Substitutions in a nanobody directed at a Babesia duncani leucine-rich repeat protein

The target was a Babesia duncani protein annotated as a bifunctional leucine-rich repeat protein/U2 small nuclear ribonucleoprotein A, possibly represented here by a single domain. The site consisted of loops and adjoining helical segments, with both polar and nonpolar side chains. All structures and effects described here were predicted, and none came from a binding measurement.

Target sequence: MKLTLEIISQARQFLDPTGNRTISLRATKDQYDTIDLSGNNIVKLENFPILPGLKTLIVANNKIAKIGADLADNLPNLTSIVLSGNSISKFADLEPIFRLEHLERLAILDNPVVALEDFYYKVIYNKPCLRYMNFAKVSANDVKAANQLFNMAH

Starting nanobody (VHH, 125 residues): EVQLVESGGGLVQPGGSLRLSCAASGVTSSDYMMGWFRQAPGKGREFVATHSIFLGIERTNYADSVKGRFTISRDNAGNSVYLQMNSLRAEDTAVYYCLFVAYPPGGREGYTKYWGQGTQVTVSS

This is the structural model for those sequences.
């Protein structure tokens, strides 16, 4: 199943006291800043509306193998994404994640891609502003190690 | 420390079959991913197939190039994984490396990867 405007448009919607539209797909809080789509058989992460208020996207335990190239355009202020328990197998398929200008937290355990050589440091090299990887803090030594591994190739 | 023993490689004609085995010993983690990556001469290591148990969920993944031809399975009694390779093609020729990834409890922190020494699969007439 692809995430589509029809799925999002069917989500619970209401107006807050200021008249702003609110979307909740798996409401744990009555707020705009988090969408949780875990356990939904999503195959490609795409077709978001433009959601400038969204900070956290949780898509754990789907079947995501591909990520749409326009993710950062639609979710420009995303700071946290949880991709754990999906089907991403190629490092190149994470490129849309690295375009997320404000990304601080990435969780991606239990995807085939984590087995690639130097995956942890390759992510850090491509996203040096990342503060947390798989819920563990990215240290200054991790950034240094990533630069040592990959700067000779560039 | 986890030790991996691969077997089952060899020379086979196009259209033939092989069955790879990988036995893991020293496993202390209840959450893990096992499977195979392969490396052809002059190329990087490429994903083939994985089977994982993570936070109560079993997951199987295949590379597009092997779907419908290869089947990964595991031994219910132990920490062994098998790759049944059918309808083999010349482009499947590679060294096949067994992979074991140990996940920490609770899924919060890093993970540890273990590789086997590899087994050669050669598909040639």
């Amino acid at each position: 199943m692809k995430l589509t405007l029809e799925i999002i448009s069917q989500a619970r919607q209401f107006l807050d006291p200021t008249g702003n539209r609110t979307i909740s797909l798996r409401a744990t809080k009555d707020q705009y800043d988090t969408i949780d789509l875990s356990g939904n058989n999503i195959v490609k992460l795409e077709n978001f509306p433009i959601l400038p208020g969204l900070k956290t996207l949780i898509v754990a335990n789907n079947k995501i193998a591909k990520i749409g190239a326009d993710l950062a355009d639609n979710l420009p202020n995303l700071t946290s994404i949880v991709l754990s328990g999906n089907s991403i197998s190629k490092f190149a398929d994470l490129e849309p994640i690295f375009r997320l200008e404000h990304l601080e937290r990435l969780a991606i355990l239990d995807n085939p891609v984590v087995a690639l050589e130097d995956f942890y440091y390759k992510v850090i090299y491509n996203k040096p502003c990342l503060r947390y990887m798989n819920f563990a803090k990215v240290s200054a030594n991790d950034v240094k190690a990533a630069n040592q591994l990959f700067n000779m190739a560039h | 420390e986890v030790q991996l023993v691969e077997s089952g490689g060899g020379l086979v004609q196009p259209g033939g079959s092989l069955r790879l085995s990988c036995a893991a010993s020293g496993v202390t983690s209840s959450d893990y991913m096992m499977g195979w990556f392969r490396q052809a001469p002059g190329k990087g290591r490429e994903f083939v197939a994985t089977h994982s148990i993570f936070l109560g969920i079993e997951r199987t993944n295949y590379a597009d190039s092997v779907k419908g031809r290869f089947t990964i399975s595991r031994d219910n009694a132990g920490n062994s994984v098998y790759l049944q390779m059918n309808s083999l093609r010349a482009e499947d020729t590679a060294v096949y490396y067994c992979l074991f990834v140990a996940y920490p409890p609770g899924g919060r922190e890093g993970y540890t990867k273990y590789w086997g020494q590899g087994t050669q699969v050669t598909v040639s007439s």

Residues are numbered sequentially along each chain, not by an antibody scheme. Initially, the binder's CDR2 met target N61, G85, L109 and D110, while CDR3 touched target L109, D110 and V114 to L116. CDR1 and framework residues covered target P112. Each mutant was made from and compared with the baseline, the best design up to that point.

1. Y111W in CDR3 was flagged for a large predicted loss of affinity. The tyrosine had packed against target L109 and V114 and hydrogen-bonded to the V114 backbone. The mutant could not be placed reliably on the target, perhaps because the bulkier indole could not reproduce that fit.

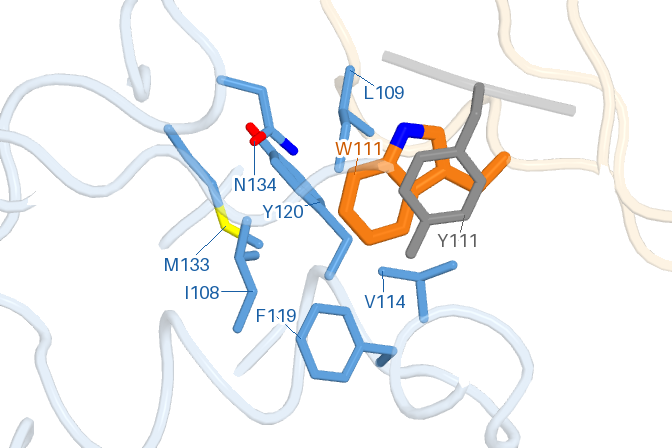
Y111W is shown near target L109, V114 and F119, with the old side chain gray, the new one orange and target residues blue. Dashes in these pictures mark polar contacts in a single prediction; only those that persist from model to model count as bonds in the text.

2. Y111F yielded a binder predicted to grip the target less firmly than the baseline. The ring still lay against target L109 and V114, but its hydrogen bond disappeared with the hydroxyl. Binder K113 gained a bond to the V114 backbone, apparently without making up the loss.

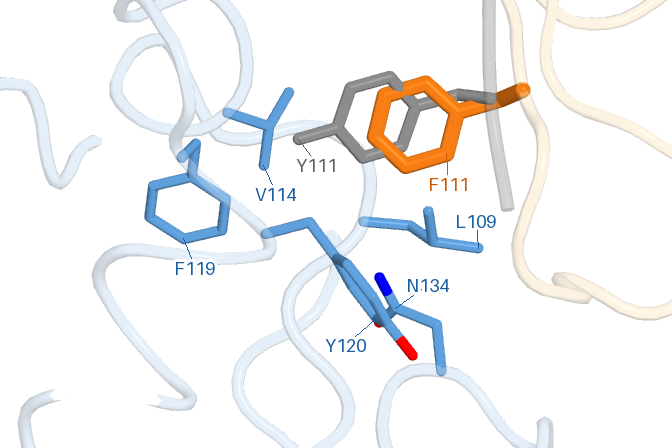
Y111F is shown with target L109, V114 and F119.

3. The next mutant, M33W/L99M/V101H, greatly worsened modelled binding. M33 in CDR1 had rested on target P112 and L99 in CDR3 on target A115, while binder V101 had no stable contact. No dependable complex emerged. Crowding was plausible, but no single substitution could be blamed.

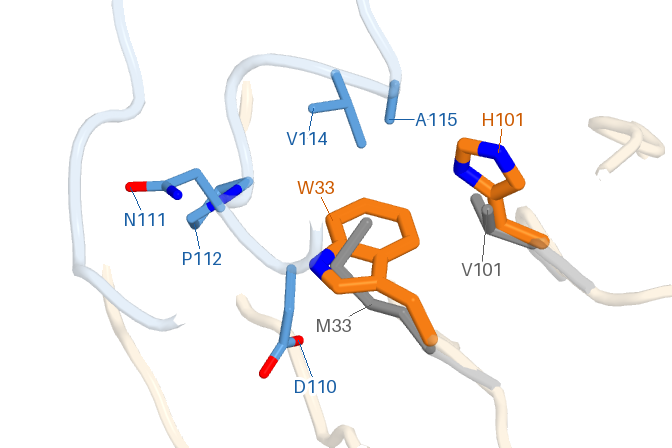
M33W and V101H are overlaid on the baseline pose near target P112, V114 and A115.

4. F54K in CDR2 registered as roughly neutral for predicted affinity and was not kept. Lysine packed against target L109 and D110 as phenylalanine had, although binder I57 lost contact with target N61. Its long aliphatic stem may have stood in for the ring.

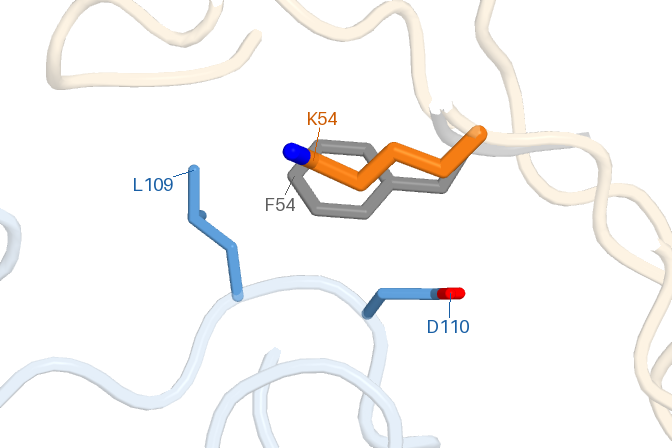
F54K is shown beside target L109 and D110.

5. R108K in CDR3 gave a binder expected to hold about as firmly as the baseline, which stayed unchanged. Arginine had only grazed target N134, F135 and A136, whereas lysine met target Y120 and formed a salt bridge with target D142. Binder R59 and E109 also gained contacts, so the contacts did not explain the lack of improvement.

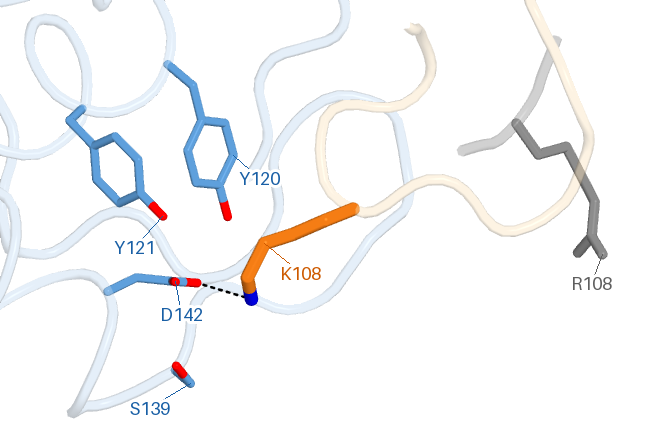
R108K is shown near target Y120 and D142, with the old binder overlaid on the new pose.

6. With L99Y/V101D/K113S in CDR3, computed binding worsened sharply, and no reliable pose was found. Binder L99 and K113 had both packed against target A115, and K113 had bonded to the backbone of target A115 and L116. Serine was probably too short for those bonds, but its effect was not separable from the added bulk and charge.

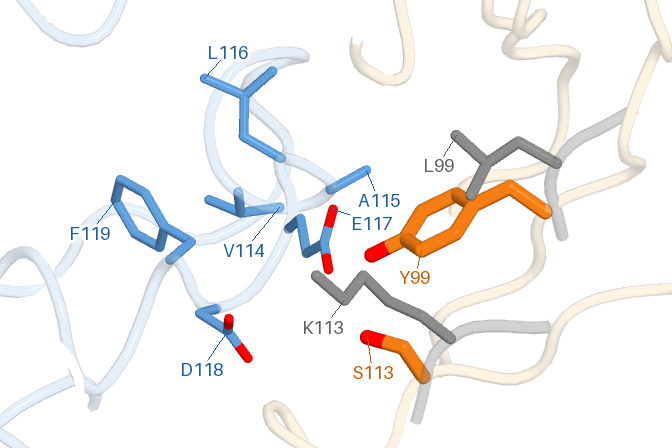
K113S and L99Y are shown with target V114, A115 and L116.

7. F54I was flagged for a large drop in predicted affinity. Isoleucine kept contact with target D110 but not L109, and binder M33 and I57 lost their packing, despite new contacts from binder R59, R108 and E109. Since lysine had retained target L109 and been tolerated, the shorter, β-branched isoleucine may have lacked the necessary reach.

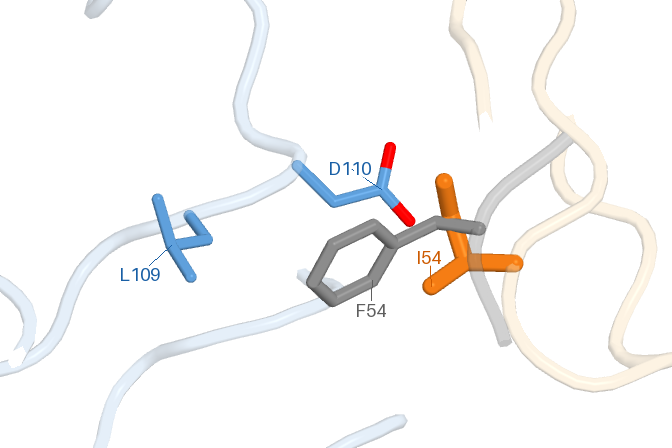
F54I is shown beside target L109 and D110.

8. T50D/E109D/Y111F produced a binder predicted to hold far less firmly, with no credible pose. Binder T50 had only brushed target P112, and binder E109 target L109 and N134. Y111F alone had cost less, suggesting further harm from one or both aspartates, possibly through charge near nonpolar surface.

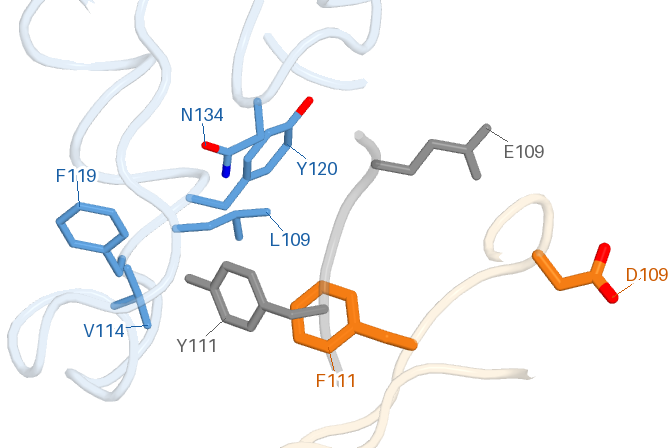
Y111F and E109D are overlaid on the baseline pose near target L109, V114 and N134.

9. The combination S52R/R108G/Y111R greatly weakened modelled binding and left the pose unresolved. It removed the CDR2 serine that bonded to target D110, the lightly engaged binder R108, and the tyrosine ring lying on target L109 and V114. Arginine seemed ill suited to that nonpolar pair, although it was not tested alone.

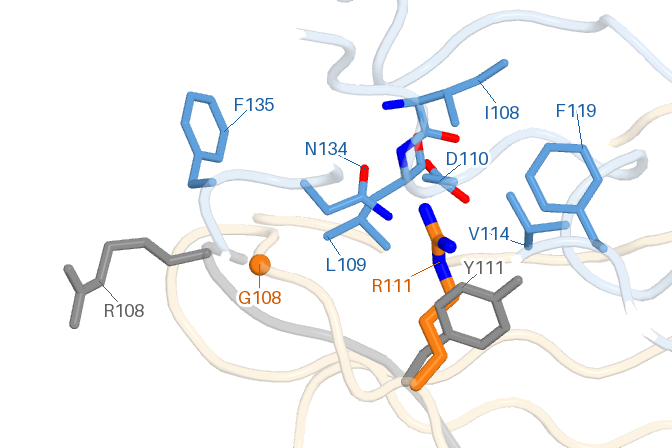
Y111R and R108G are overlaid on the baseline pose near target L109, V114 and F135.

10. Y103R/R108Y/K113W in CDR3 registered a large predicted loss of affinity. Binder Y103 had packed against target L109 and D110 and bonded to the D110 backbone, while binder K113 had bonded to the target backbone at A115 and L116. Losing both anchors may explain why no trustworthy complex formed, though the individual contributions remained unknown.

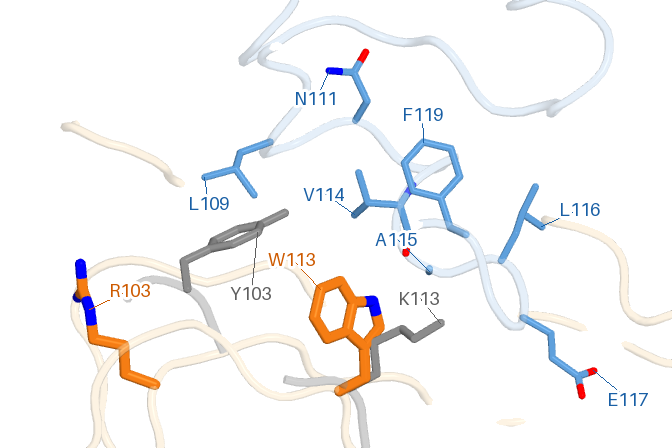
K113W and Y103R are overlaid on the baseline pose near target L109, A115 and L116.

11. V101L in CDR3 yielded a binder predicted to grip more firmly, and it became the baseline. Valine had made no lasting contact, whereas leucine reached target V114 and A115. Binder M33 also gained packing against target D110. One extra carbon apparently closed a gap over this nonpolar helical patch.

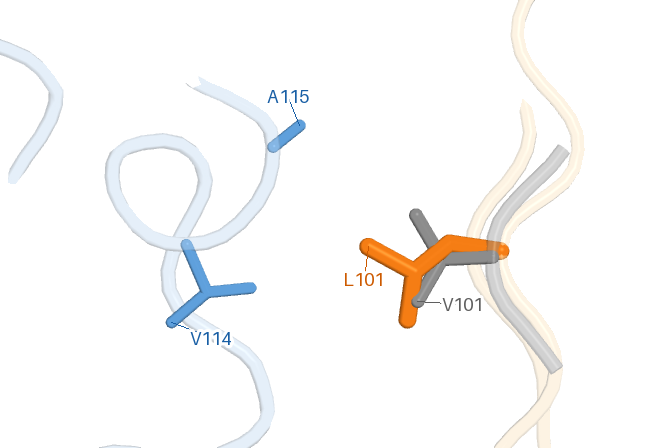
V101L is shown beside target V114 and A115.

12. Next came L99N, which weakened computed binding. Leucine had packed against target A115, but asparagine scarcely reached it. Binder M33 lost its contact with target D110, while binder K113 gained a bond to the target V114 backbone. A polar amide was probably a poorer partner for the alanine methyl group.

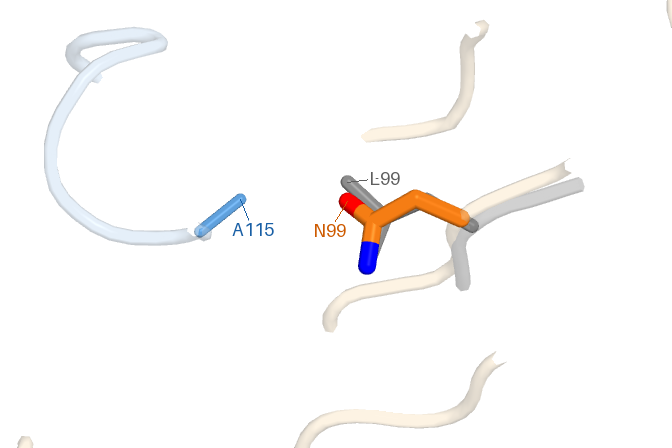
L99N is shown beside target A115.

13. E109A in CDR3 was flagged for a predicted gain in affinity and joined V101L in the baseline. Glutamate had only skimmed target N134, whereas alanine packed against target N134 and A136. Removing a long, charged side chain with no salt bridge to the target may have let the loop sit closer.

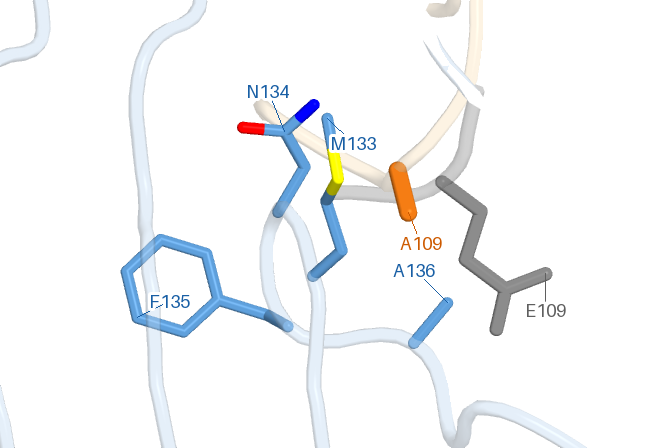
E109A is shown with target N134, F135 and A136.

14. Y103G gave a binder expected to hold far less firmly than the baseline. Glycine retained neither the packing against target L109 and D110 nor the backbone hydrogen bond. Binder M33, F37 and I57 also lost contacts, suggesting that the tyrosine helped seat the wider interface.

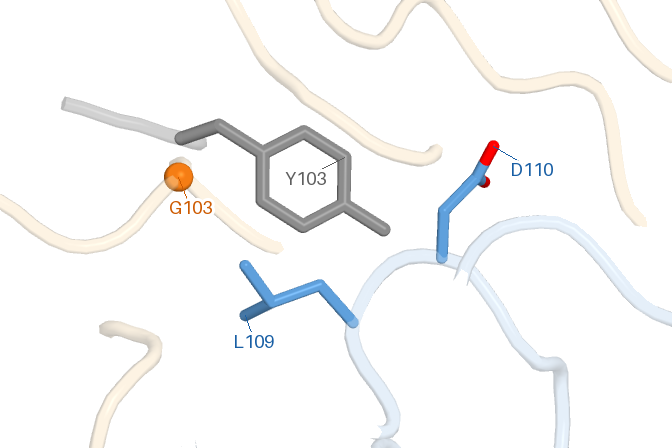
Y103G is shown beside target L109 and D110.

15. With L99D, modelled binding worsened greatly. Leucine had covered target A115, and the mutant had no reliable placement. Burying a carboxylate costs more than burying an amide, which could explain why this was more damaging than L99N.

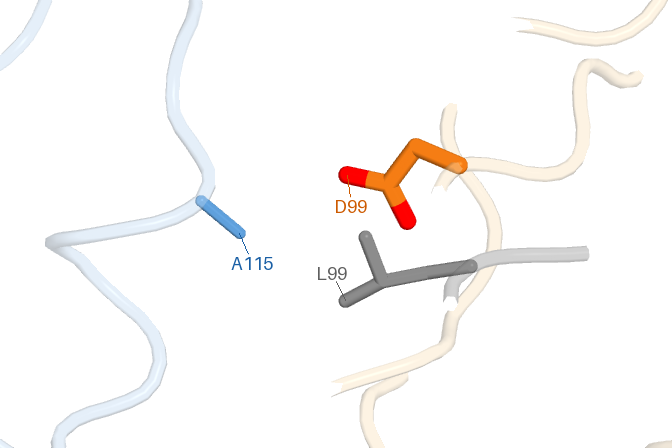
L99D is shown beside target A115.

16. S52L/I57L/Y103D registered a large loss of predicted affinity and could not be positioned with confidence. Binder S52 and Y103 had both hydrogen-bonded to target D110, and binder I57 had touched target N61. Removing the serine hydroxyl and placing an acid near target D110 were plausible causes, but neither was isolated.

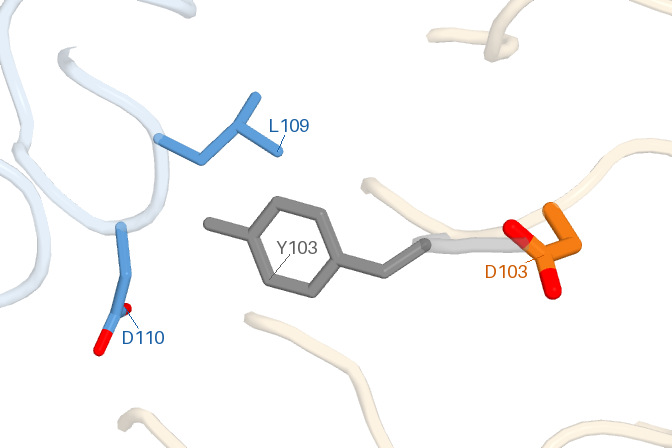
Y103D is overlaid on the baseline pose near target L109 and D110.

17. F54Y/A109G/G110F yielded a binder predicted to grip more firmly, and it became the baseline. Binder Y54 preserved the packing against target L109 and D110. Binder G109 exchanged alanine's packing for a backbone-to-backbone hydrogen bond with target N134, and binder F110 lay against target Y120 and A136, where glycine had made no stable contact. Binder P104 and R108 gained packing against target L109 and F135, respectively. The broader CDR3 footprint may have supplied the gain, but the three substitutions were tested only together.

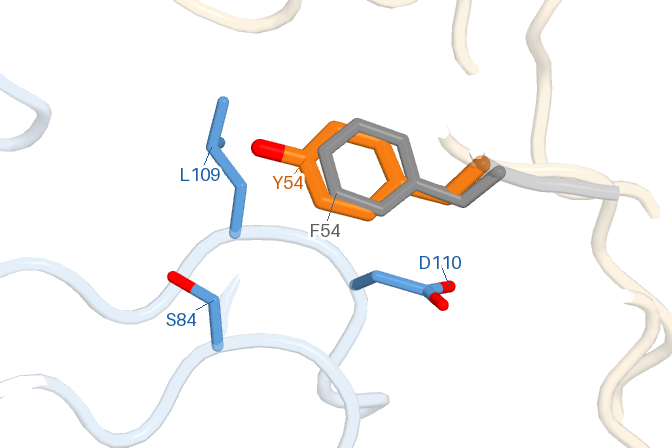
F54Y is shown with target S84, L109 and D110.

The best design overall carried F54Y/V101L/E109G/G110F relative to the start. It was predicted to bind far better than the starting nanobody, and its interface was modelled with confidence.

Final sequence: EVQLVESGGGLVQPGGSLRLSCAASGVTSSDYMMGWFRQAPGKGREFVATHSIYLGIERTNYADSVKGRFTISRDNAGNSVYLQMNSLRAEDTAVYYCLFLAYPPGGRGFYTKYWGQGTQVTVSS

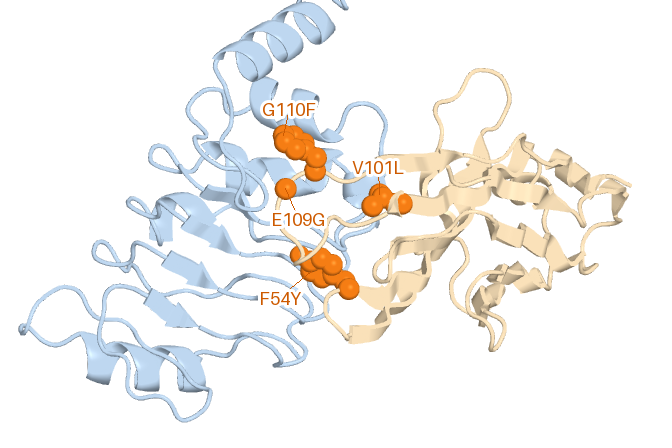
The final complex is shown with the target pale blue, the binder pale orange and side chains that differ from the start as orange spheres.

The predictions favored a binder that surrounded target L109 and D110 and covered the helical patch at target P112, V114 and A115. Tyrosines at binder 103 and 111 combined ring packing with hydrogen bonds to the target backbone, and leucines at binder 99 and 101 suited the nonpolar patch. Binder 54 appeared to need enough reach to touch target L109, which phenylalanine, tyrosine and lysine all had. Near target Y120, N134 and A136, the favored arrangement was a small residue at binder 109 and, less certainly, an aromatic one at 110.

The best design also kept binder S52 and R59 as polar partners for target D110, binder K113 as a donor to the target backbone, and the contacts of binder M33, F37, F47 and N61, although none of these was varied alone. The predictions disfavored polar or acidic residues at binder 99, isoleucine at 54, glycine at 103, and either enlarging the ring or removing the hydroxyl at 111.